Scientist: The target is a PqqD family protein from Pseudomonadota, possibly just one domain of it: MTVIQPTSRLRLGDQVSCQTVDDGAVVLMADSGQLYTCNETTGAFLARVDGRQTFSEIVASFVDEFEIDERTAREDLSELAGNLLDEGIIAPV

The starting design is an 84-residue minibinder: RFFMKKHVISKEDLFEFIEEIKSIAEDENLSEEERNKKKKSAVKRLLEKNGVEIFSEDEEELVEKLYEWIIKQAFKLLYALLNQ

Predicted structure:
Amino acid sequence: MTVIQPTSRLRLGDQVSCQTVDDGAVVLMADSGQLYTCNETTGAFLARVDGRQTFSEIVASFVDEFEIDERTAREDLSELAGNLLDEGIIAPV
Amino acid sequence: RFFMKKHVISKEDLFEFIEEIKSIAEDENLSEEERNKKKKSAVKRLLEKNGVEIFSEDEEELVEKLYEWIIKQAFKLLYALLNQ
């Protein structure tokens, strides 16, 4: 399991495309043909992964949008980010 | 409450899909509206065959954008596979 550092900046992996849909997102890894369907919260996280924001900045933005407490957001987003890193959907800059 | 489900589109299904899209594009007897309807059906079949449930004719504009995006990504994926 990969642990994300608060100061890490994140980008979509190479050959990864994401398309937002009202209820979530669809992710395609163009090299392998792996497709993922994501719910609204996972899609919202992916929309913030732009190669410029740090993980801490993404967490803060999530707290504002979803009105959840920062510790809960950090814990849940750390787990999500770890899973996305393991799949190659996102990568550190 | 984060959810992500993984699906894998087989090479056979991808080739079949692209041949269908090409056939629709080359059919001079179809109106633009008929062509779009057939393309949407083809995308829906591809996704359902690979376990992706597409709901809703209720949000036609967003569904249409998703379908065009998927067609574009399918051609990109095929190109990448042919260059390996």

How does it sit?

Colleague: Its first strand pairs with the target's strand around L35 and T37. Binder F2 nestles among target T41, T42, F62, D76, L77 and L80, while the binder's third helix lies across the target's sheet. All structures and binding effects here come from computed models, not measurements.

Scientist: Would ordering H7Y/K76R give me a better binder?

Colleague: Yes, a far better one is predicted, so it becomes the current lead. Strand residue Y7 keeps histidine's backbone pairing with target L35 and rests against T37, losing the T37 hydrogen bond and Y36 contact. On the third helix, R76 hydrogen-bonds to target S17, which lysine only grazed. Binder E53 and F55 also engage T37. This mutant alone cannot divide the credit.

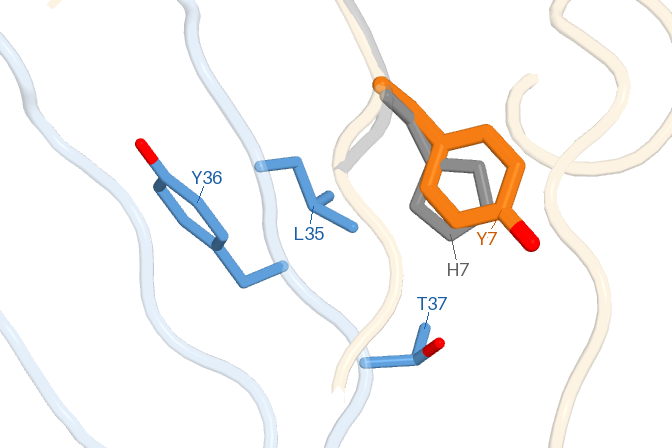
H7Y beside target L35, Y36 and T37, with the old side chain gray, the new one orange and target residues blue. The close-ups each come from a single predicted structure, whose polar contacts are dashed; the discussion ignores those that don't recur across predictions.

Scientist: After K6P, does the binder bind more or less avidly?

Colleague: Less avidly, the model suggests. Proline still touches target Y36 but loses lysine's Q34 contact and salt bridge to E87. It probably also fits poorly in a strand.

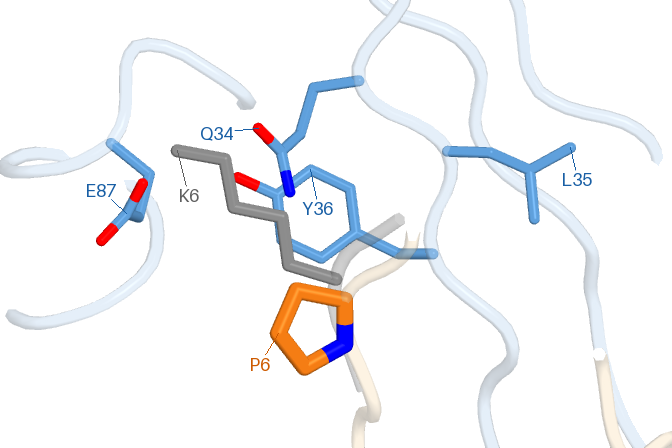
K6P beside target Q34, L35, Y36 and E87.

Scientist: Does K65I/L66F reduce affinity?

Colleague: Yes, predicted affinity falls. On the third helix, I65 trades a salt bridge with target D22 for contact with Q19. The bulkier F66 keeps target V26 but leaves Q19 and V21 for L28 and L35. The binder shifts, losing its I9 backbone bond to target G33. Either edit could be responsible.

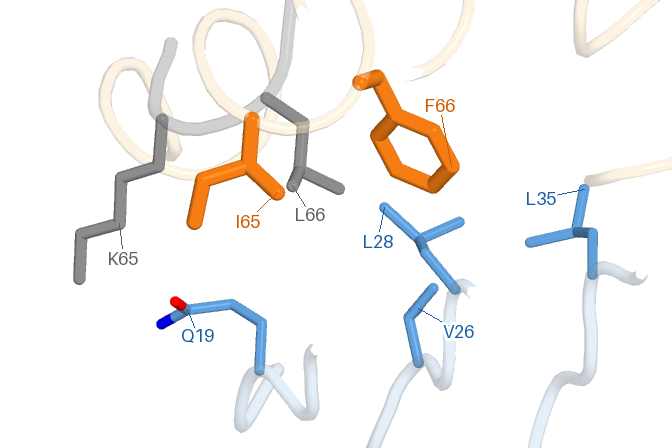
K65I/L66F near target Q19, V26, L28 and L35, with the old binder laid onto the new pose.

Scientist: What would I9K do to target engagement?

Colleague: Probably weaken it greatly. I9, just past the strand, makes that backbone bond to target G33, and with lysine no reliable binding arrangement emerges. A charged side chain may fail to support this loop.

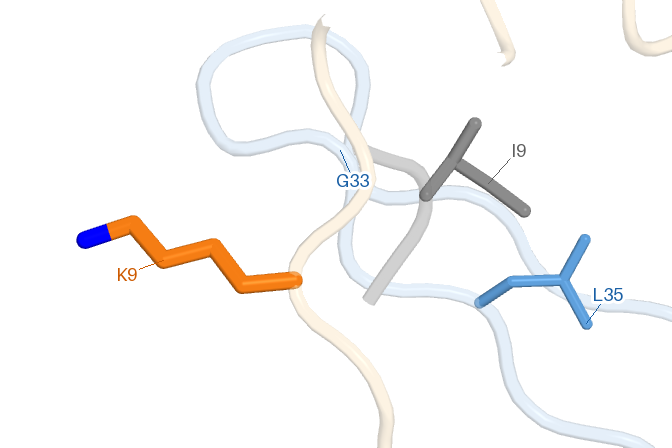
I9K near target G33 and L35, with the mutant laid onto the earlier pose.

Scientist: Is Y7R likely to gain or lose affinity?

Colleague: Likely to lose a great deal. Tyrosine lies against target L35 and T37, whereas the arginine mutant cannot be placed with confidence. A flexible, charged chain may be a poor substitute for a flat ring.

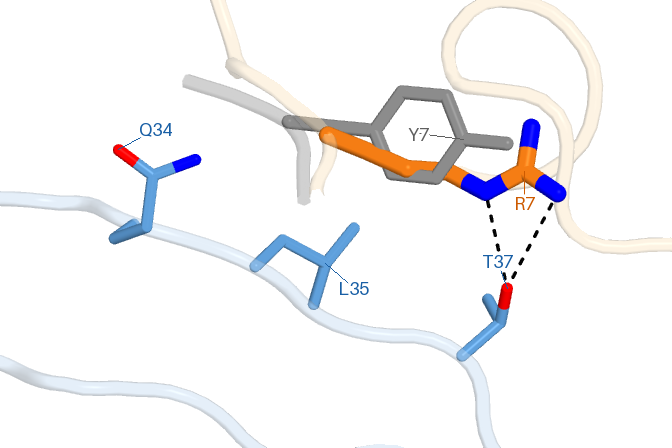
Y7R beside target Q34, L35 and T37.

Scientist: Would F3E give me a better binder than I have now?

Colleague: Yes, by prediction, and it becomes the current lead. In the opening loop, glutamate keeps phenylalanine's N39 contact and backbone bonds to target N39 and T42. Binder M4 picks up target Y36, but otherwise the contacts leave the gain unexplained.

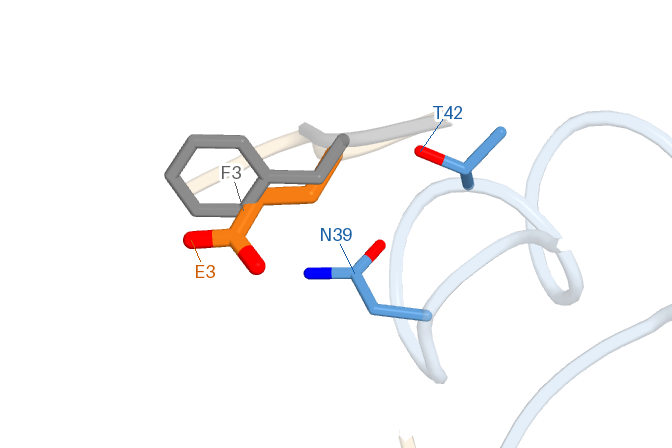
F3E beside target N39 and T42.

Scientist: With R76S/A80G, is binding more or less avid?

Colleague: Less avid, in the model. Serine loses arginine's hydrogen bond to target S17, and glycine loses alanine's faint touch on A30 and D31. Shorter reach or a glycine-loosened helix could account for it.

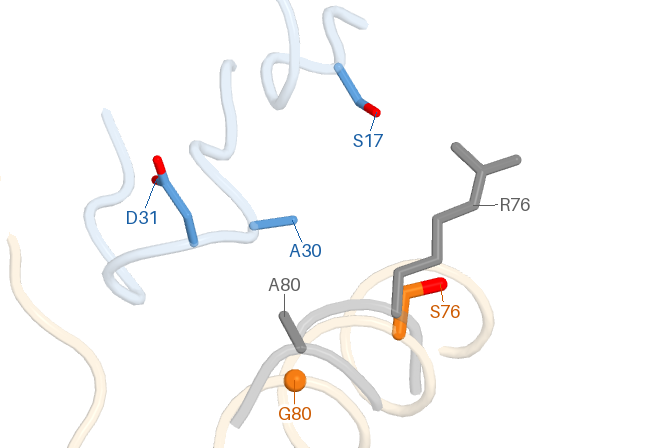
R76S/A80G near target S17, A30 and D31.

Scientist: Does F2Y reduce affinity?

Colleague: Yes, computed affinity drops sharply. Tyrosine keeps target T41 and L80 but leaves T42, F62, D76 and L77, hydrogen-bonding to E79 and N83 instead. Its hydroxyl presumably suits the largely nonpolar pocket poorly, turning the ring toward polar partners.

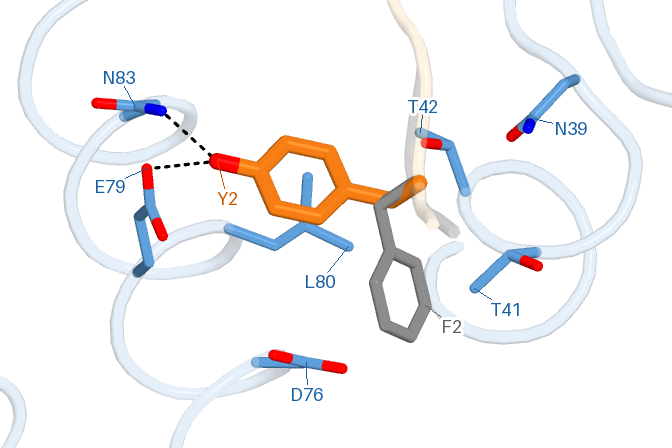
F2Y among target N39, T41, T42, D76, E79, L80 and N83.

Scientist: Predict the consequence of R1Y.

Colleague: Probably weaker engagement. The terminal residue keeps its backbone bonds to target N39 and T41, and the ring adds contact with T41. That does not explain the decline, though losing positive charge near an acidic target might.

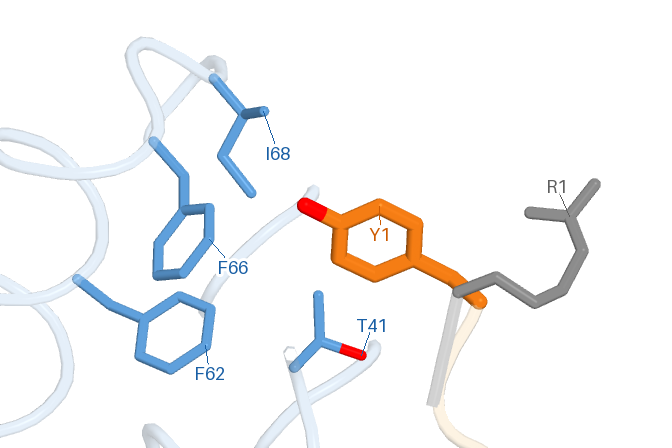
R1Y near target T41, F62, F66 and I68.

Scientist: Should L77Y gain or lose affinity?

Colleague: It is expected to gain, and becomes the current lead. On the binder's third helix, tyrosine keeps leucine's contacts with target A30 and G33 and adds S32. The larger ring plausibly covers that loop more fully.

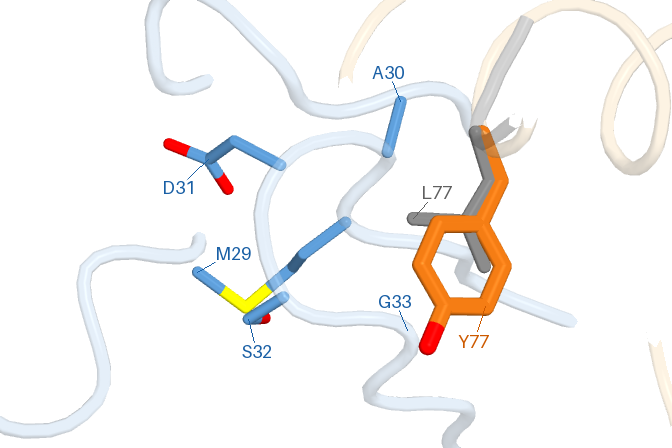
L77Y beside target M29, A30, D31, S32 and G33.

Scientist: Would ordering W69M/Q73E get me a better binder?

Colleague: No, a worse one is predicted. Methionine keeps tryptophan's partners on the target's sheet and adds V27 and L28, while E73 retains glutamine's hydrogen bond to S17. But binder R76 loses its S17 bond, L66 leaves target Q19 and V21, and binder E57 approaches the like-charged target D23. Those changes may outweigh the additions, and neither edit can be singled out.

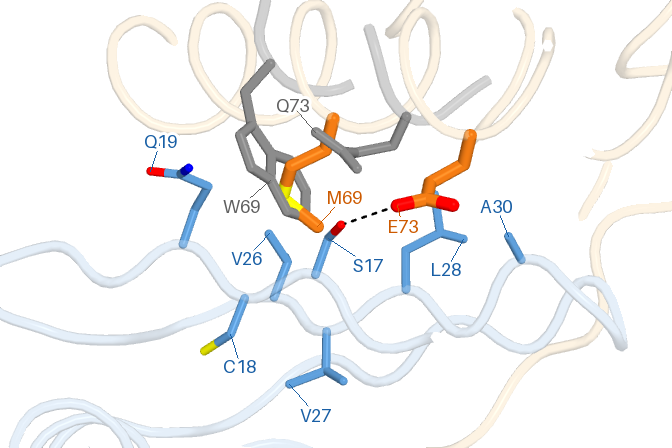
W69M/Q73E against target S17, C18, Q19, V26, V27, L28 and A30.

Scientist: After L14Y, does it bind more or less avidly?

Colleague: Apparently neither; predicted binding is about the same, so the current lead stays. Leucine, on the first helix, has no lasting target contact. Tyrosine touches target G33 and hydrogen-bonds to its backbone, but binder I9 loses its own bond there, so the two may cancel.

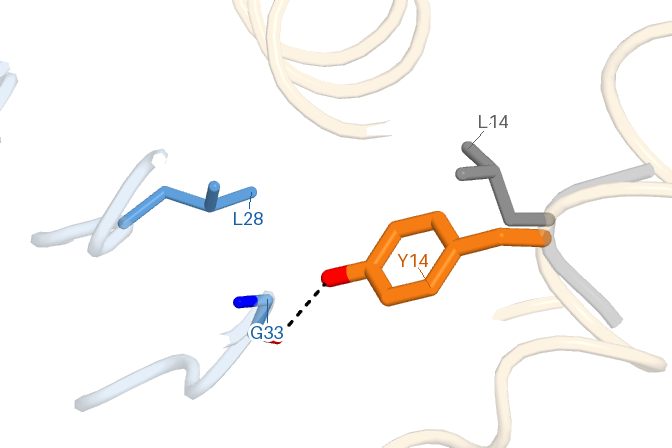
L14Y near target L28 and G33.

Scientist: Does Y7L reduce affinity?

Colleague: Yes, steeply, according to the prediction. Tyrosine pairs with target L35 and leans on T37, but leucine yields no trustworthy complex. As arginine also fares badly and histidine holds a pose, ring shape seems to matter more than hydrophobicity.

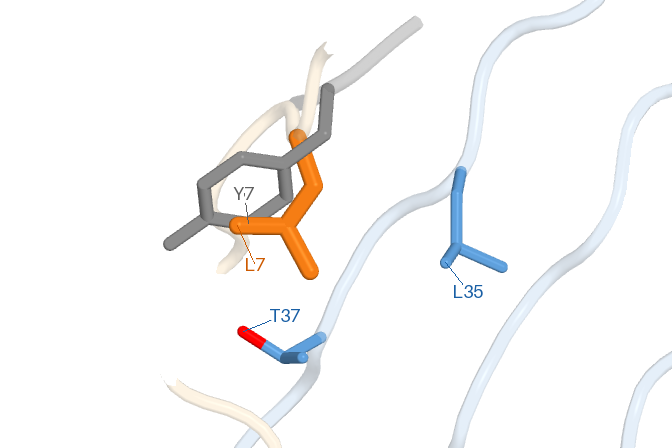
Y7L beside target L35 and T37.

Scientist: What do you predict for R76K?

Colleague: Probably much weaker engagement. Lysine merely brushes target S17 and A30, losing the hydrogen bond. Binder E53 and F55 also let go of T37 although Y7 remains, suggesting that arginine contributes to the H7Y/K76R gain and that charge alone is insufficient. Why R76S/A80G suffers less is unclear.

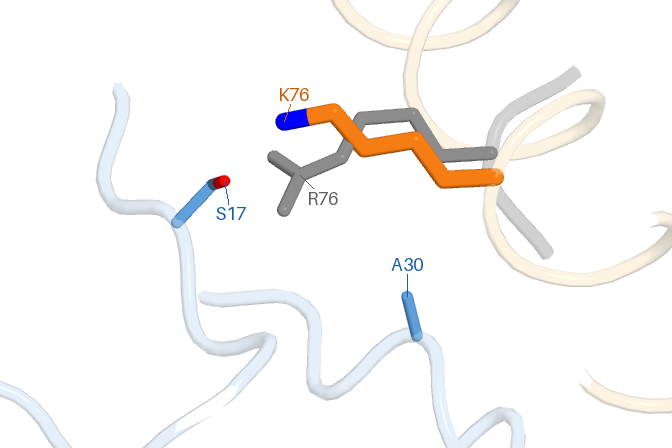
R76K near target S17 and A30.

Scientist: Is F55T likely to gain or lose affinity?

Colleague: Likely to lose. The loop's phenylalanine covers target T37, C38 and N39, while threonine makes no persistent contact. Binder E53 and S56 also lose hydrogen bonds to target T37 and D23, so the ring may anchor the whole loop.

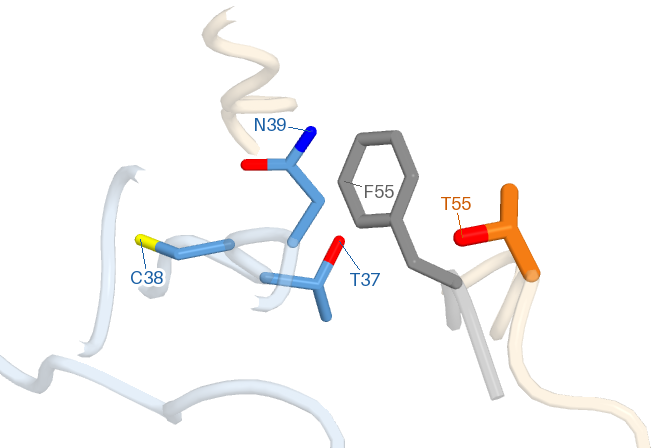
F55T near target T37, C38 and N39.

Scientist: Would R1Y/Y77Q give me a better binder?

Colleague: No, the prediction is worse. Y1 again keeps its backbone bonds and touches target T41, while Q77 gives up tyrosine's hold on A30, S32 and G33. The binder shifts, and its I9, E53 and F55 lose contacts. R1Y is unfavorable by itself, so glutamine's share is uncertain.

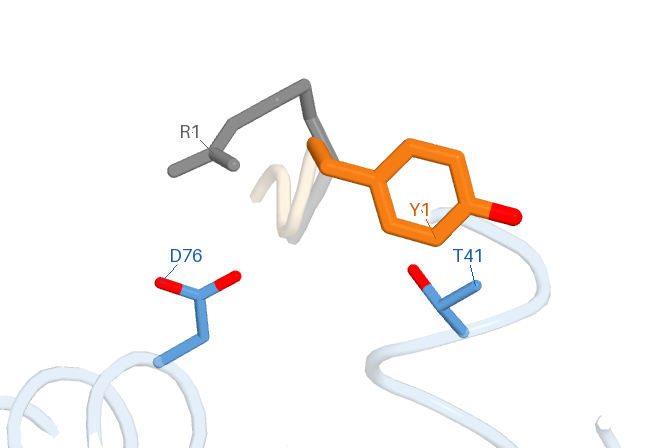
R1Y, from the double mutant, near target T41 and D76.

Scientist: Which design comes out best overall?

Colleague: The one carrying F3E/H7Y/K76R/L77Y, predicted to bind far better than the start, with a confidently modelled interface: RFEMKKYVISKEDLFEFIEEIKSIAEDENLSEEERNKKKKSAVKRLLEKNGVEIFSEDEEELVEKLYEWIIKQAFRYLYALLNQ

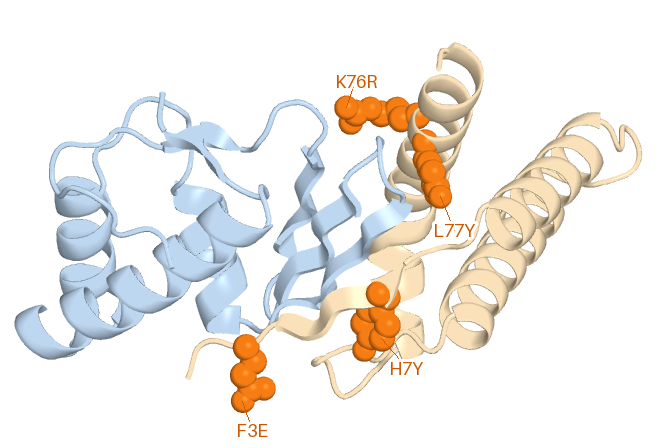
The final complex, with the target pale blue, the binder pale orange and side chains that differ from the start as orange spheres.

Scientist: So what does this target want from a binder?

Colleague: The predictions favor a strand paired along target L35 to N39, with binder F2 in the nonpolar pocket, M4 against target L84 and I89, and K6 reaching target E87. They favor rings at binder positions 7, 55 and 77, arginine at 76 for target S17, arginine over tyrosine at 1, and glutamate over phenylalanine at 3. Binder K65, L66, W69 and Q73 look worth keeping, though they are only tested in pairs.

The models disfavor a hydroxyl on binder F2, proline at 6, arginine or leucine at 7, lysine at 9 or 76, and threonine at 55. Added contacts seem to offer little when they displace existing ones.